# Antibody variants against a Parcubacteria GIY-YIG domain protein

The target is a GIY-YIG domain-containing protein from the Parcubacteria group.

Target sequence: MIYYVYVLKSERDGKRYIGITKNVNVRLKDHNRGKVRSTYKRQPLKLLYQEEYATTGEAKNRERYLKSGAGREWLDRRSIK

Starting antibody Fv, numbered sequentially along each chain: VH: QVQLVQSGAEVKKPGSSVKVSCKASGGTFNYFYFSWVRQAPGQGLEWMGWIGPADGDTNYAQKFQGRVIITADESSNTAYMELNSLKSEDTAVYYCAKEDDGTIPDDPNDPGNAFDIWGQGTMVTVSS VL: DIVLTQTPLSLPVSLGDQASISCRSSQSLVDSDGKYQFHWYLQKPGQSPKLLIYKVSNRASGVPDRFSGSGSGTDFTLKISRVEAEDLGVYFCSQIGDGFTVTFGAGTKLELK

Modelled complex:
Amino acid sequence: MIYYVYVLKSERDGKRYIGITKNVNVRLKDHNRGKVRSTYKRQPLKLLYQEEYATTGEAKNRERYLKSGAGREWLDRRSIK
Amino acid sequence: QVQLVQSGAEVKKPGSSVKVSCKASGGTFNYFYFSWVRQAPGQGLEWMGWIGPADGDTNYAQKFQGRVIITADESSNTAYMELNSLKSEDTAVYYCAKEDDGTIPDDPNDPGNAFDIWGQGTMVTVSS
Amino acid sequence: DIVLTQTPLSLPVSLGDQASISCRSSQSLVDSDGKYQFHWYLQKPGQSPKLLIYKVSNRASGVPDRFSGSGSGTDFTLKISRVEAEDLGVYFCSQIGDGFTVTFGAGTKLELK
């Protein structure tokens, strides 16, 4: 019932990755095992930030926002980098 | 709804090249991965490679390494597959297919890396 | 390199029959957390392939519940409880390997006797 929107930092390229999961610890391991296509060349990755949501719809809306220009500014302003 | 519309059929001579286009409508082009899959007459499906349009990253099946070039153009929402040095055994229907970048693990409604939308196919005939 | 072996390659049926299609992998397909990127596609005559079953057992949108998928490790099965005319065509299994490469089985043609 709980969905997490999470933000990672790639230590290889210094850029963020934003995703959704039910288990952040397991998903971070997936990223660092090369099981995620958008990050398999970007390892290692570390967790910067996460938020909880009750529904996939809420989580997807937030993920979309954080991937937008306004979301990038929101993250930068809070030093989530 | 996402749709993939491919370019029309082509007849080519051995030794030439073909470039097939796949135009996406709906969704957000940079949030997809696109694959090219071919099917020779009466045969099965053969994966050729994928592209991620956001960063231009590609990976090709070993069989096609050195002969296939997959590209994408965000401004036109179009992926392309170019196959060089054509032979008669390259006669096939060429499909583009897409998957979403943002999978949600453990969500039964998330198709993961499955090809959930396919183009209509492009017949490429290689003959003298 | 992972090889998917489908059996049978041709499956003649009468309408109303139960049908069972096997796909066997040359290596275990277990992902982290015991999950699989293993899928089934149906290609009806003259059409593009369409996603039928994803992640072993999940029906794609619009797929009737007479279709079911199961399996683990190296052995995967697609079942059709009561074959209808619209089910005829070629069924392909697929998996996602390292570098997100894709392998297809050779296909199983479901056809009328």
């Amino acid at each position: 019932m709980i969905y997490y929107v999470y933000v990672l930092k790639s230590e290889r390229d210094g850029k963020r990755y934003i995703g959704i999961t039910k288990n952040v610890n397991v998903r971070l391991k997936d990223h660092n095992r090369g099981k995620v296509r958008s990050t398999y060349k970007r390892q290692p990755l570390k967790l910067l930030y996460q938020e909880e949501y009750a529904t996939t719809g809420e989580a997807k809306n937030r993920e979309r926002y954080l991937k937008s220009g306004a979301g990038r500014e929101w993250l930068d302003r809070r030093s989530i980098k | 709804q996402v749709q993939l519309v491919q370019s029309g059929a082509e007849v080519k001579k051995p030794g030439s090249s073909v470039k097939v286009s796949c135009k996406a409508s709906g969704g957000t082009f940079n949030y997809f991965y696109f694959s090219w899959v071919r099917q020779a007459p009466g045969q099965g499906l053969e994966w050729m490679g994928w592209i991620g349009p956001a960063d231009g990253d590609t990976n090709y099946a070993q069989k096609f390494q050195g002969r296939v070039i997959i590209t994408a153009d965000e401004s036109s929402n179009t992926a392309y597959m170019e196959l060089n040095s054509l032979k008669s055994e390259d006669t096939a229907v060429y499909y583009c297919a897409k998957e979403d970048d943002g999978t949600i693990p453990d969500d039964p409604n998330d198709p993961g890396n499955a090809f959930d939308i396919w183009g209509q196919g492009t017949m490429v005939t290689v003959s003298s | 390199d992972i090889v998917l072996t489908q059996t049978p390659l041709s499956l003649p049926v009468s309408l109303g029959d139960q049908a069972s299609i096997s796909c066997r992998s040359s290596q275990s397909l277990v992902d982290s957390d015991g999950k699989y990127q293993f899928h089934w596609y149906l290609q009806k005559p003259g059409q593009s392939p369409k996603l039928l079953i994803y992640k072993v057992s999940n029906r794609a949108s619009g797929v009737p519940d007479r279709f079911s998928g199961s399996g683990s490790g190296t052995d995967f099965t697609l079942k059709i409880s009561r074959v209808e005319a619209e089910d005829l065509g070629v069924y392909f299994c697929s998996q996602i390997g390292d570098g997100f490469t894709v392998t297809f089985g050779a296909g199983t043609k479901l056809e009328l006797k």

All structures and binding outcomes here come from prediction, and none has been measured.

1. Heavy-chain I104F replaces a CDR-H3 isoleucine that packs against target I20. The substitution is predicted to improve binding and is kept. The phenylalanine reaches target Y3, T21 and K22 as well as I20. Its broader nonpolar surface probably outweighs the hydrogen bonds that neighbouring loop residues lose to target R27 and K22.

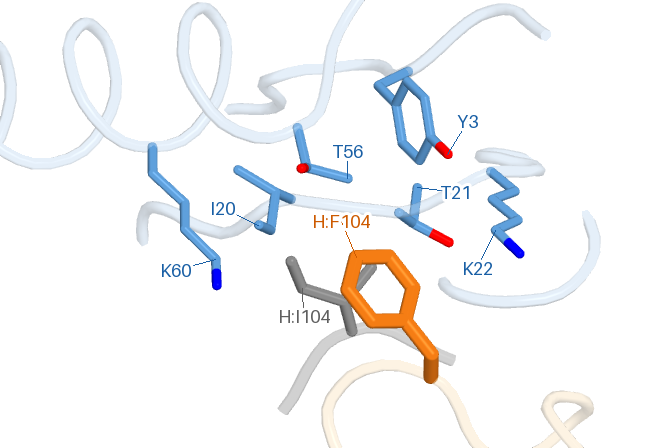
Heavy-chain I104F with target Y3, I20, T21, K22, T56 and K60, showing the old side chain in gray, the new one in orange and the target in blue. Here and below, any dashes link polar atoms that lie close in one sampled model; the text follows the consensus of the predictions, so the two can differ.

2. Heavy-chain D101E lengthens a CDR-H3 acid that has no stable contact with the target. Binding is predicted to improve, so E101 stays. The glutamate finds no lasting partner either, which leaves the gain unexplained.

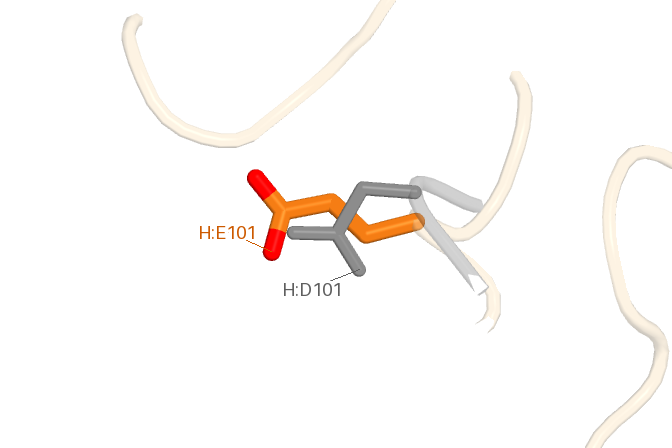
Heavy-chain D101E, with no target residue near enough to draw.

3. This variant combines heavy-chain D57G with light-chain D31T+S32H+F100V. Heavy-chain D57 and light-chain D31 form salt bridges with target K41 and K35, respectively. Light-chain S32 grazes target R33 and K35, while light-chain F100 lies against target K35, V36, R37 and Y40. The combination is predicted to impair binding severely and is dropped. No reliable binding arrangement emerges. Removing two charge pairs and a large ring together may cost too much, but no single substitution can be blamed.

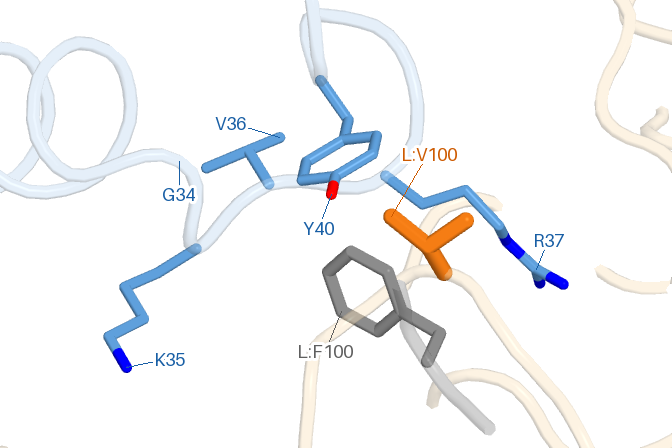
Light-chain F100V with target G34, K35, V36, R37 and Y40.

4. Heavy-chain E99S shortens a CDR-H3 residue that packs against target R37 and forms a salt bridge with it. This is predicted to improve binding and is carried forward. Serine hydrogen-bonds to R37, while heavy-chain E101 now bonds to the backbone of target R37 and S38, and heavy-chain Y33 to that of S38. The smaller side chain may let this target loop settle closer, trading one salt bridge for several hydrogen bonds.

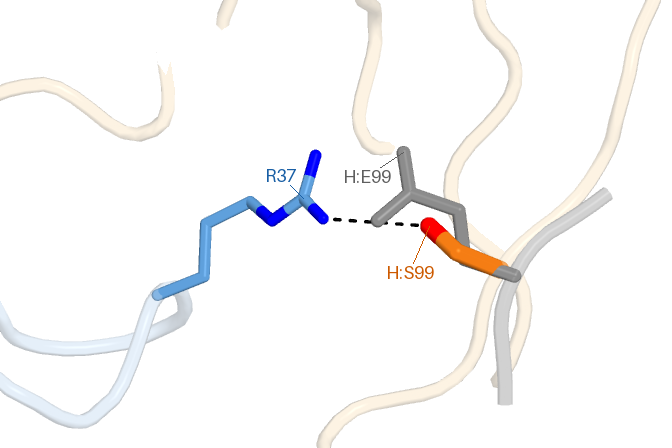
Heavy-chain E99S with target R37.

5. Heavy-chain F104L exchanges the ring touching target Y3, I20, T21 and K22 for a leucine. The variant is predicted to impair binding, and the best design so far keeps F104. Leucine reaches only target I20 and T21, and heavy-chain E101 loses its bond to the target R37 backbone. Reduced packing is the likely cost.

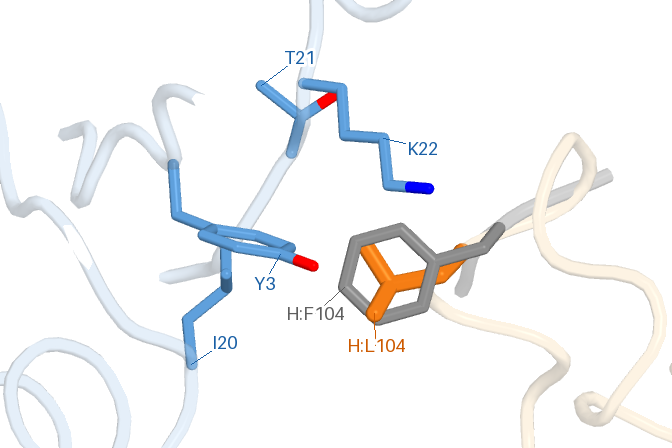
Heavy-chain F104L with target Y3, I20, T21 and K22.

6. Heavy-chain D55K+T103D+F104L comes with light-chain D33F. In the heavy chain, D55 has no steady partner, T103 brushes target I20 and R27, and F104 covers the patch around target I20. Light-chain D33 forms salt bridges with target R33 and K35 but sits near the like-charged target D30. Together the substitutions are predicted to improve binding, and all four are kept. Heavy-chain K55 bonds to the target S38 backbone, heavy-chain D103 pairs with target R27, and light-chain F33 packs on target V26 and R27. Light-chain S32 also gains a backbone hydrogen bond to target D30. Since L104 alone was unfavourable, the other three probably compensate for it, though their shares are unknown.

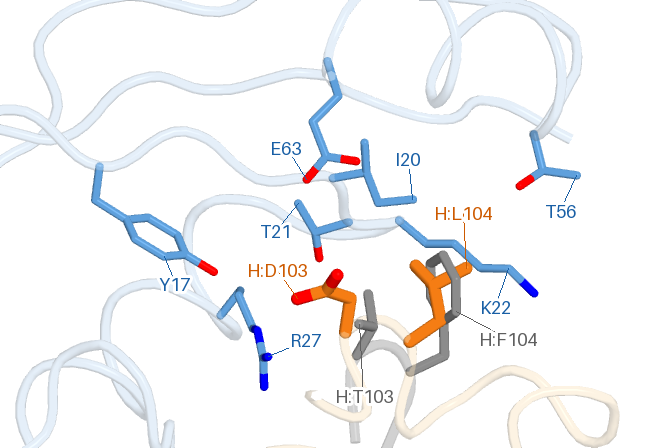
Heavy-chain F104L+T103D with target Y17, I20, T21, K22, R27, T56 and E63.

7. Light-chain V30L enlarges a CDR-L1 residue whose backbone hydrogen-bonds to target R33. It is predicted to impair binding greatly and is discarded. The bond disappears, and leucine only skims target K35. Both residues have the same backbone groups, so valine probably matters by shaping the loop.

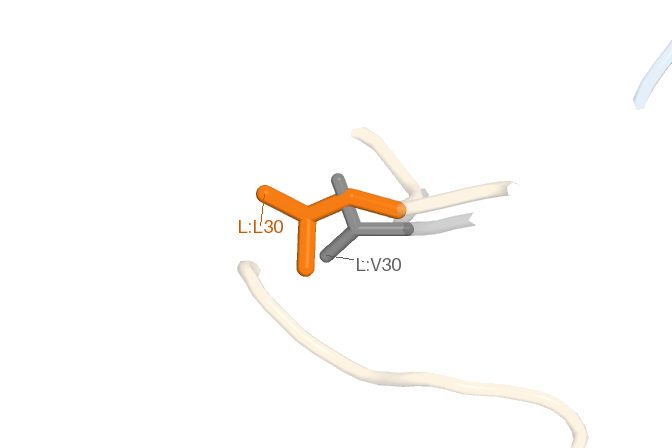
Light-chain V30L, with no target residue within drawing range.

8. Heavy-chain Y33H changes the CDR-H1 ring that rests on target R37. Binding is predicted to be strongly impaired, so Y33 remains. Histidine still packs on R37 and adds hydrogen bonds to it and to target S38, while heavy-chain K55 loses its bond to the S38 backbone. Tyrosine may be the better surface for an arginine to lie against, but the contacts do not explain so large a loss.

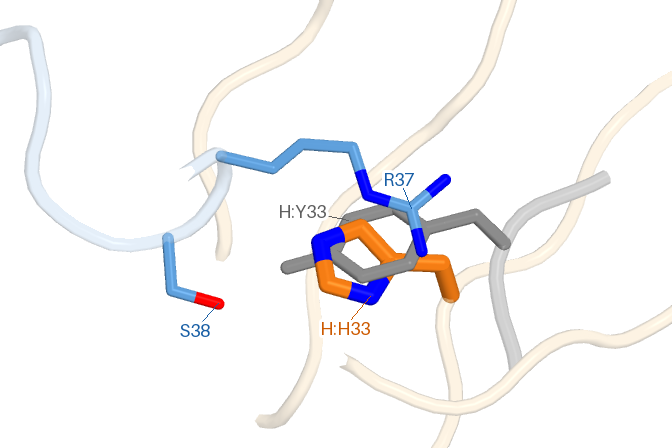
Heavy-chain Y33H with target R37 and S38.

9. Light-chain S32K replaces a serine that, in the best design so far, hydrogen-bonds to target R33 and, through both backbone and side chain, to target D30. The substitution is predicted to impair binding sharply and is rejected. Lysine forms a salt bridge with D30, but the serine's bonds are gone. One flexible charge pair seems a poor substitute for that compact network.

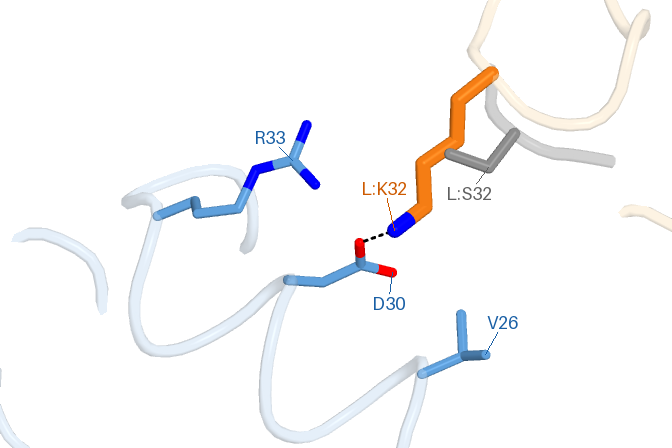
Light-chain S32K with target V26, D30 and R33, the old binder overlaid on the new pose.

10. Light-chain S32H puts a ring in place of the same serine between target D30 and R33. This variant is predicted to impair binding greatly and is set aside. Histidine packs on target K35 instead, and light-chain F33 loses contact with target R27. The ring probably cannot fit where the hydroxyl bonds.

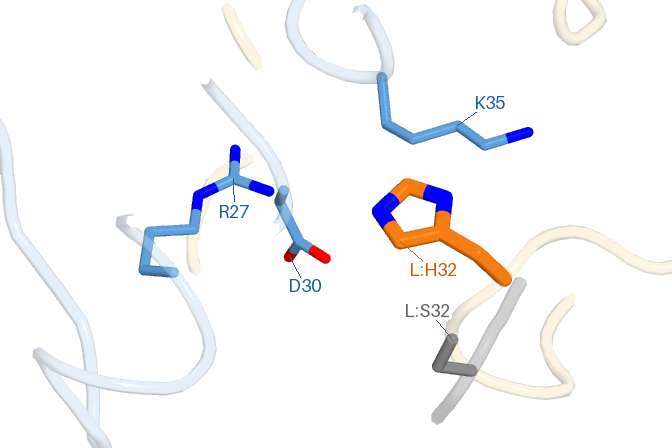
Light-chain S32H with target R27, D30 and K35, the old binder superimposed on the new pose.

11. Heavy-chain N59V+L104Y joins light-chain G99V+F100Y. Heavy-chain N59 and light-chain G99 lightly contact target Y40, heavy-chain L104 packs on target I20 and T21, and light-chain F100 spans target K35, V36, R37 and Y40. The set is predicted to impair binding severely and is not kept. Heavy-chain Y104 bonds to target E63, and light-chain Y100 to the backbone of target G34 and V36. However, heavy-chain W50 leaves target Y40, and heavy-chain K55 leaves target S38. The new bonds may come at the expense of the existing fit, with no one substitution clearly responsible.

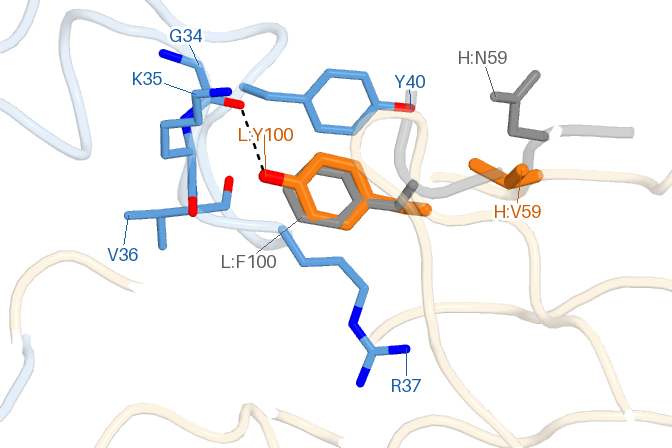
Light-chain F100Y and heavy-chain N59V with target G34, K35, V36, R37 and Y40.

12. Heavy-chain S99A+D107I accompanies light-chain D31G+S32A. Heavy-chain S99 bonds to target R37, and heavy-chain D107 touches target K22. Light-chain D31 lies near target D30, and light-chain S32 bonds to target D30 and R33. Binding is predicted to be heavily impaired, and the variant is dropped. The antibody shifts, the new residues make faint contact at most, and heavy-chain E101 loses its bonds to the target backbone. Removing both serine hydroxyls is a plausible cause, though not isolated here.

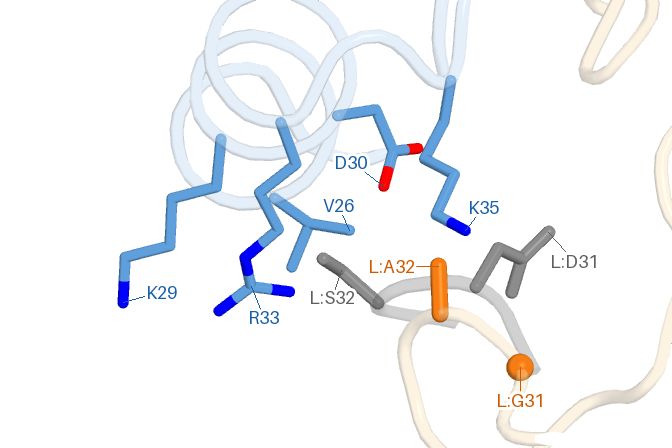
Light-chain S32A+D31G with target V26, K29, D30, R33 and K35.

13. Heavy-chain Y33W+D103E+P105M is paired with light-chain S32V. In the heavy chain, Y33 rests on target R37, D103 pairs with target R27, and P105 grazes that same arginine. Light-chain S32 bridges target D30 and R33. These changes are predicted to impair binding greatly and are discarded. Heavy-chain W33 packs on target R37 and S38, but E103 moves to target G19 and I20, and M105 has no stable contact. Light-chain V32 merely packs on target D30. The lost salt bridge and serine bonds may both contribute.

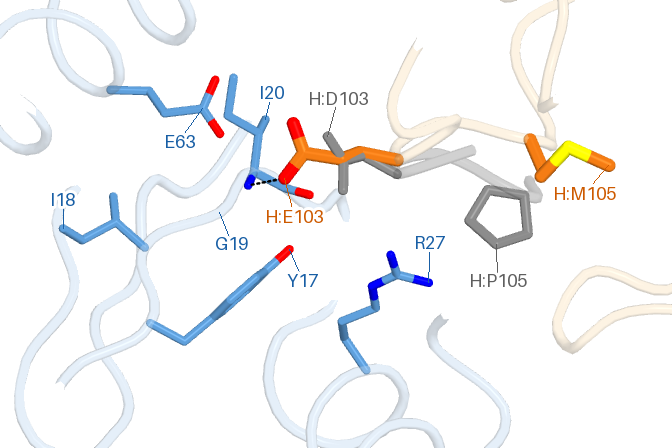
Heavy-chain D103E+P105M with target Y17, I18, G19, I20, R27 and E63.

14. Light-chain S32D gives a negative charge to the position that bonds to target D30 and R33. It is predicted to impair binding strongly, so serine stays. Aspartate forms a salt bridge with R33 but makes no bond to D30. Like lysine, it satisfies only one of two oppositely charged partners, which suggests why a small neutral hydroxyl suits this site.

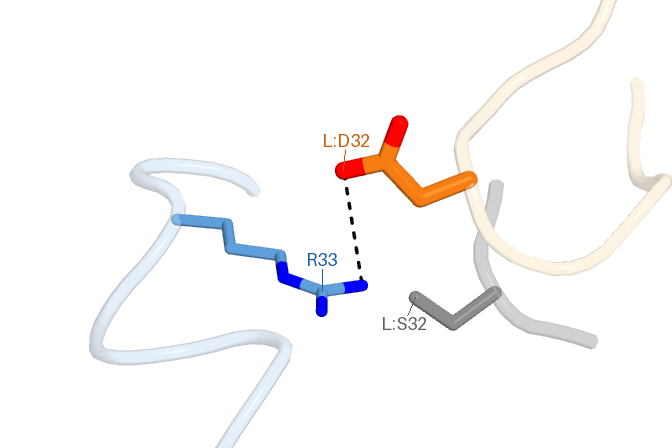
Light-chain S32D with target R33, the old binder laid over the new pose.

15. Heavy-chain D100R reverses the charge of a CDR-H3 residue in slight contact with target R37. The substitution is predicted to impair binding and is left out. Arginine pairs with target E63 and bonds to R37 through its backbone, but approaches the positive target K60. Heavy-chain W50 also loses target Y40, and light-chain S32 loses its backbone bond to target D30. Repulsion and these losses probably outweigh the new salt bridge.

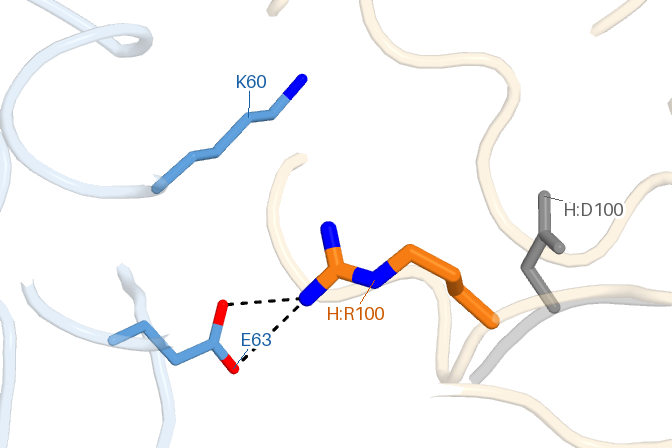
Heavy-chain D100R with target K60 and E63.

16. Light-chain F33D restores the starting aspartate in place of the ring on target V26 and R27. Binding is predicted to be greatly impaired, and F33 is retained. The acid sits near target D30 without recovering its earlier salt bridges, and the backbone bond from light-chain S32 to D30 breaks. This supports a real contribution from the ring in variant 6, probably through packing and relief of repulsion.

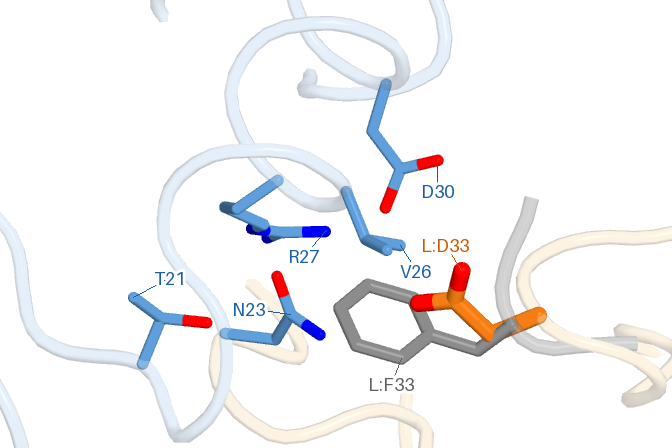
Light-chain F33D with target T21, N23, V26, R27 and D30.

17. Heavy-chain K55T shortens the CDR-H2 lysine that bonds to the target S38 backbone while lying near the like-charged target R42. This is predicted to impair binding severely and is rejected. Threonine only brushes S38, heavy-chain W50 loses target Y40, and light-chain S32 loses its backbone bond. Lysine's reach appears to be worth the nearby positive charge.

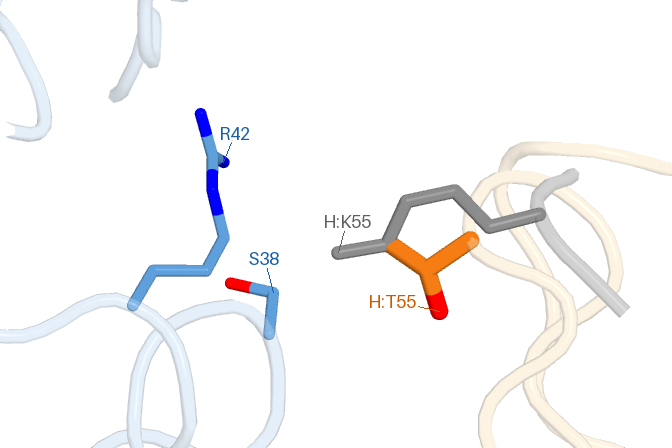
Heavy-chain K55T with target S38 and R42.

The best design overall is variant 6, with heavy-chain D55K+E99S+D101E+T103D+I104L and light-chain D33F relative to the start. It is predicted to bind far better than the starting antibody, with a confidently modelled interface.

Final sequence: VH: QVQLVQSGAEVKKPGSSVKVSCKASGGTFNYFYFSWVRQAPGQGLEWMGWIGPAKGDTNYAQKFQGRVIITADESSNTAYMELNSLKSEDTAVYYCAKSDEGDLPDDPNDPGNAFDIWGQGTMVTVSS VL: DIVLTQTPLSLPVSLGDQASISCRSSQSLVDSFGKYQFHWYLQKPGQSPKLLIYKVSNRASGVPDRFSGSGSGTDFTLKISRVEAEDLGVYFCSQIGDGFTVTFGAGTKLELK

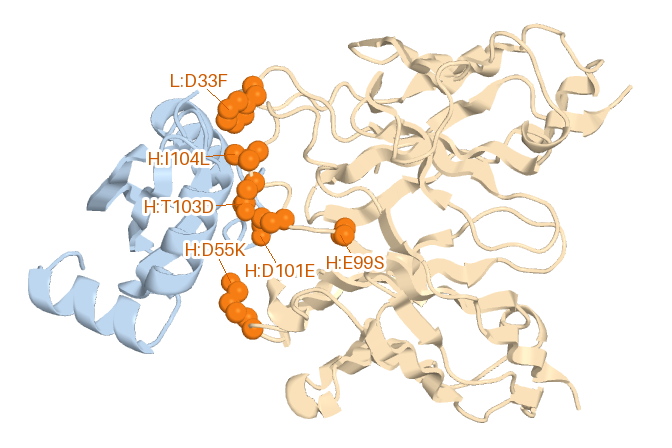
The final complex, with the target pale blue, the binder pale orange and side chains that differ from the start as orange spheres.

The predictions favour surrounding the target's K35 to Y40 loop with aromatic rings at heavy-chain Y33 and W50 and light-chain F100. Its R37 and S38 take hydrogen bonds from a small serine at heavy-chain 99 and the longer heavy-chain E101 and K55. Along the target's V26 to R33 helix, the preferred residues are light-chain V30, a compact hydroxyl at light-chain 32 and a nonpolar ring at light-chain 33, with heavy-chain D103 pairing with target R27. Target I20 and T21 suit a hydrophobic side chain at heavy-chain 104, where phenylalanine does better than isoleucine or leucine in direct comparisons, although the final design carries leucine.

The predictions disfavour bulk or charge at light-chain 32, an acid at light-chain 33, leucine at light-chain 30, histidine at heavy-chain 33, threonine at heavy-chain 55 and arginine at heavy-chain 100. On this target, an added salt bridge or hydrogen bond tends not to help when it displaces contacts already in place.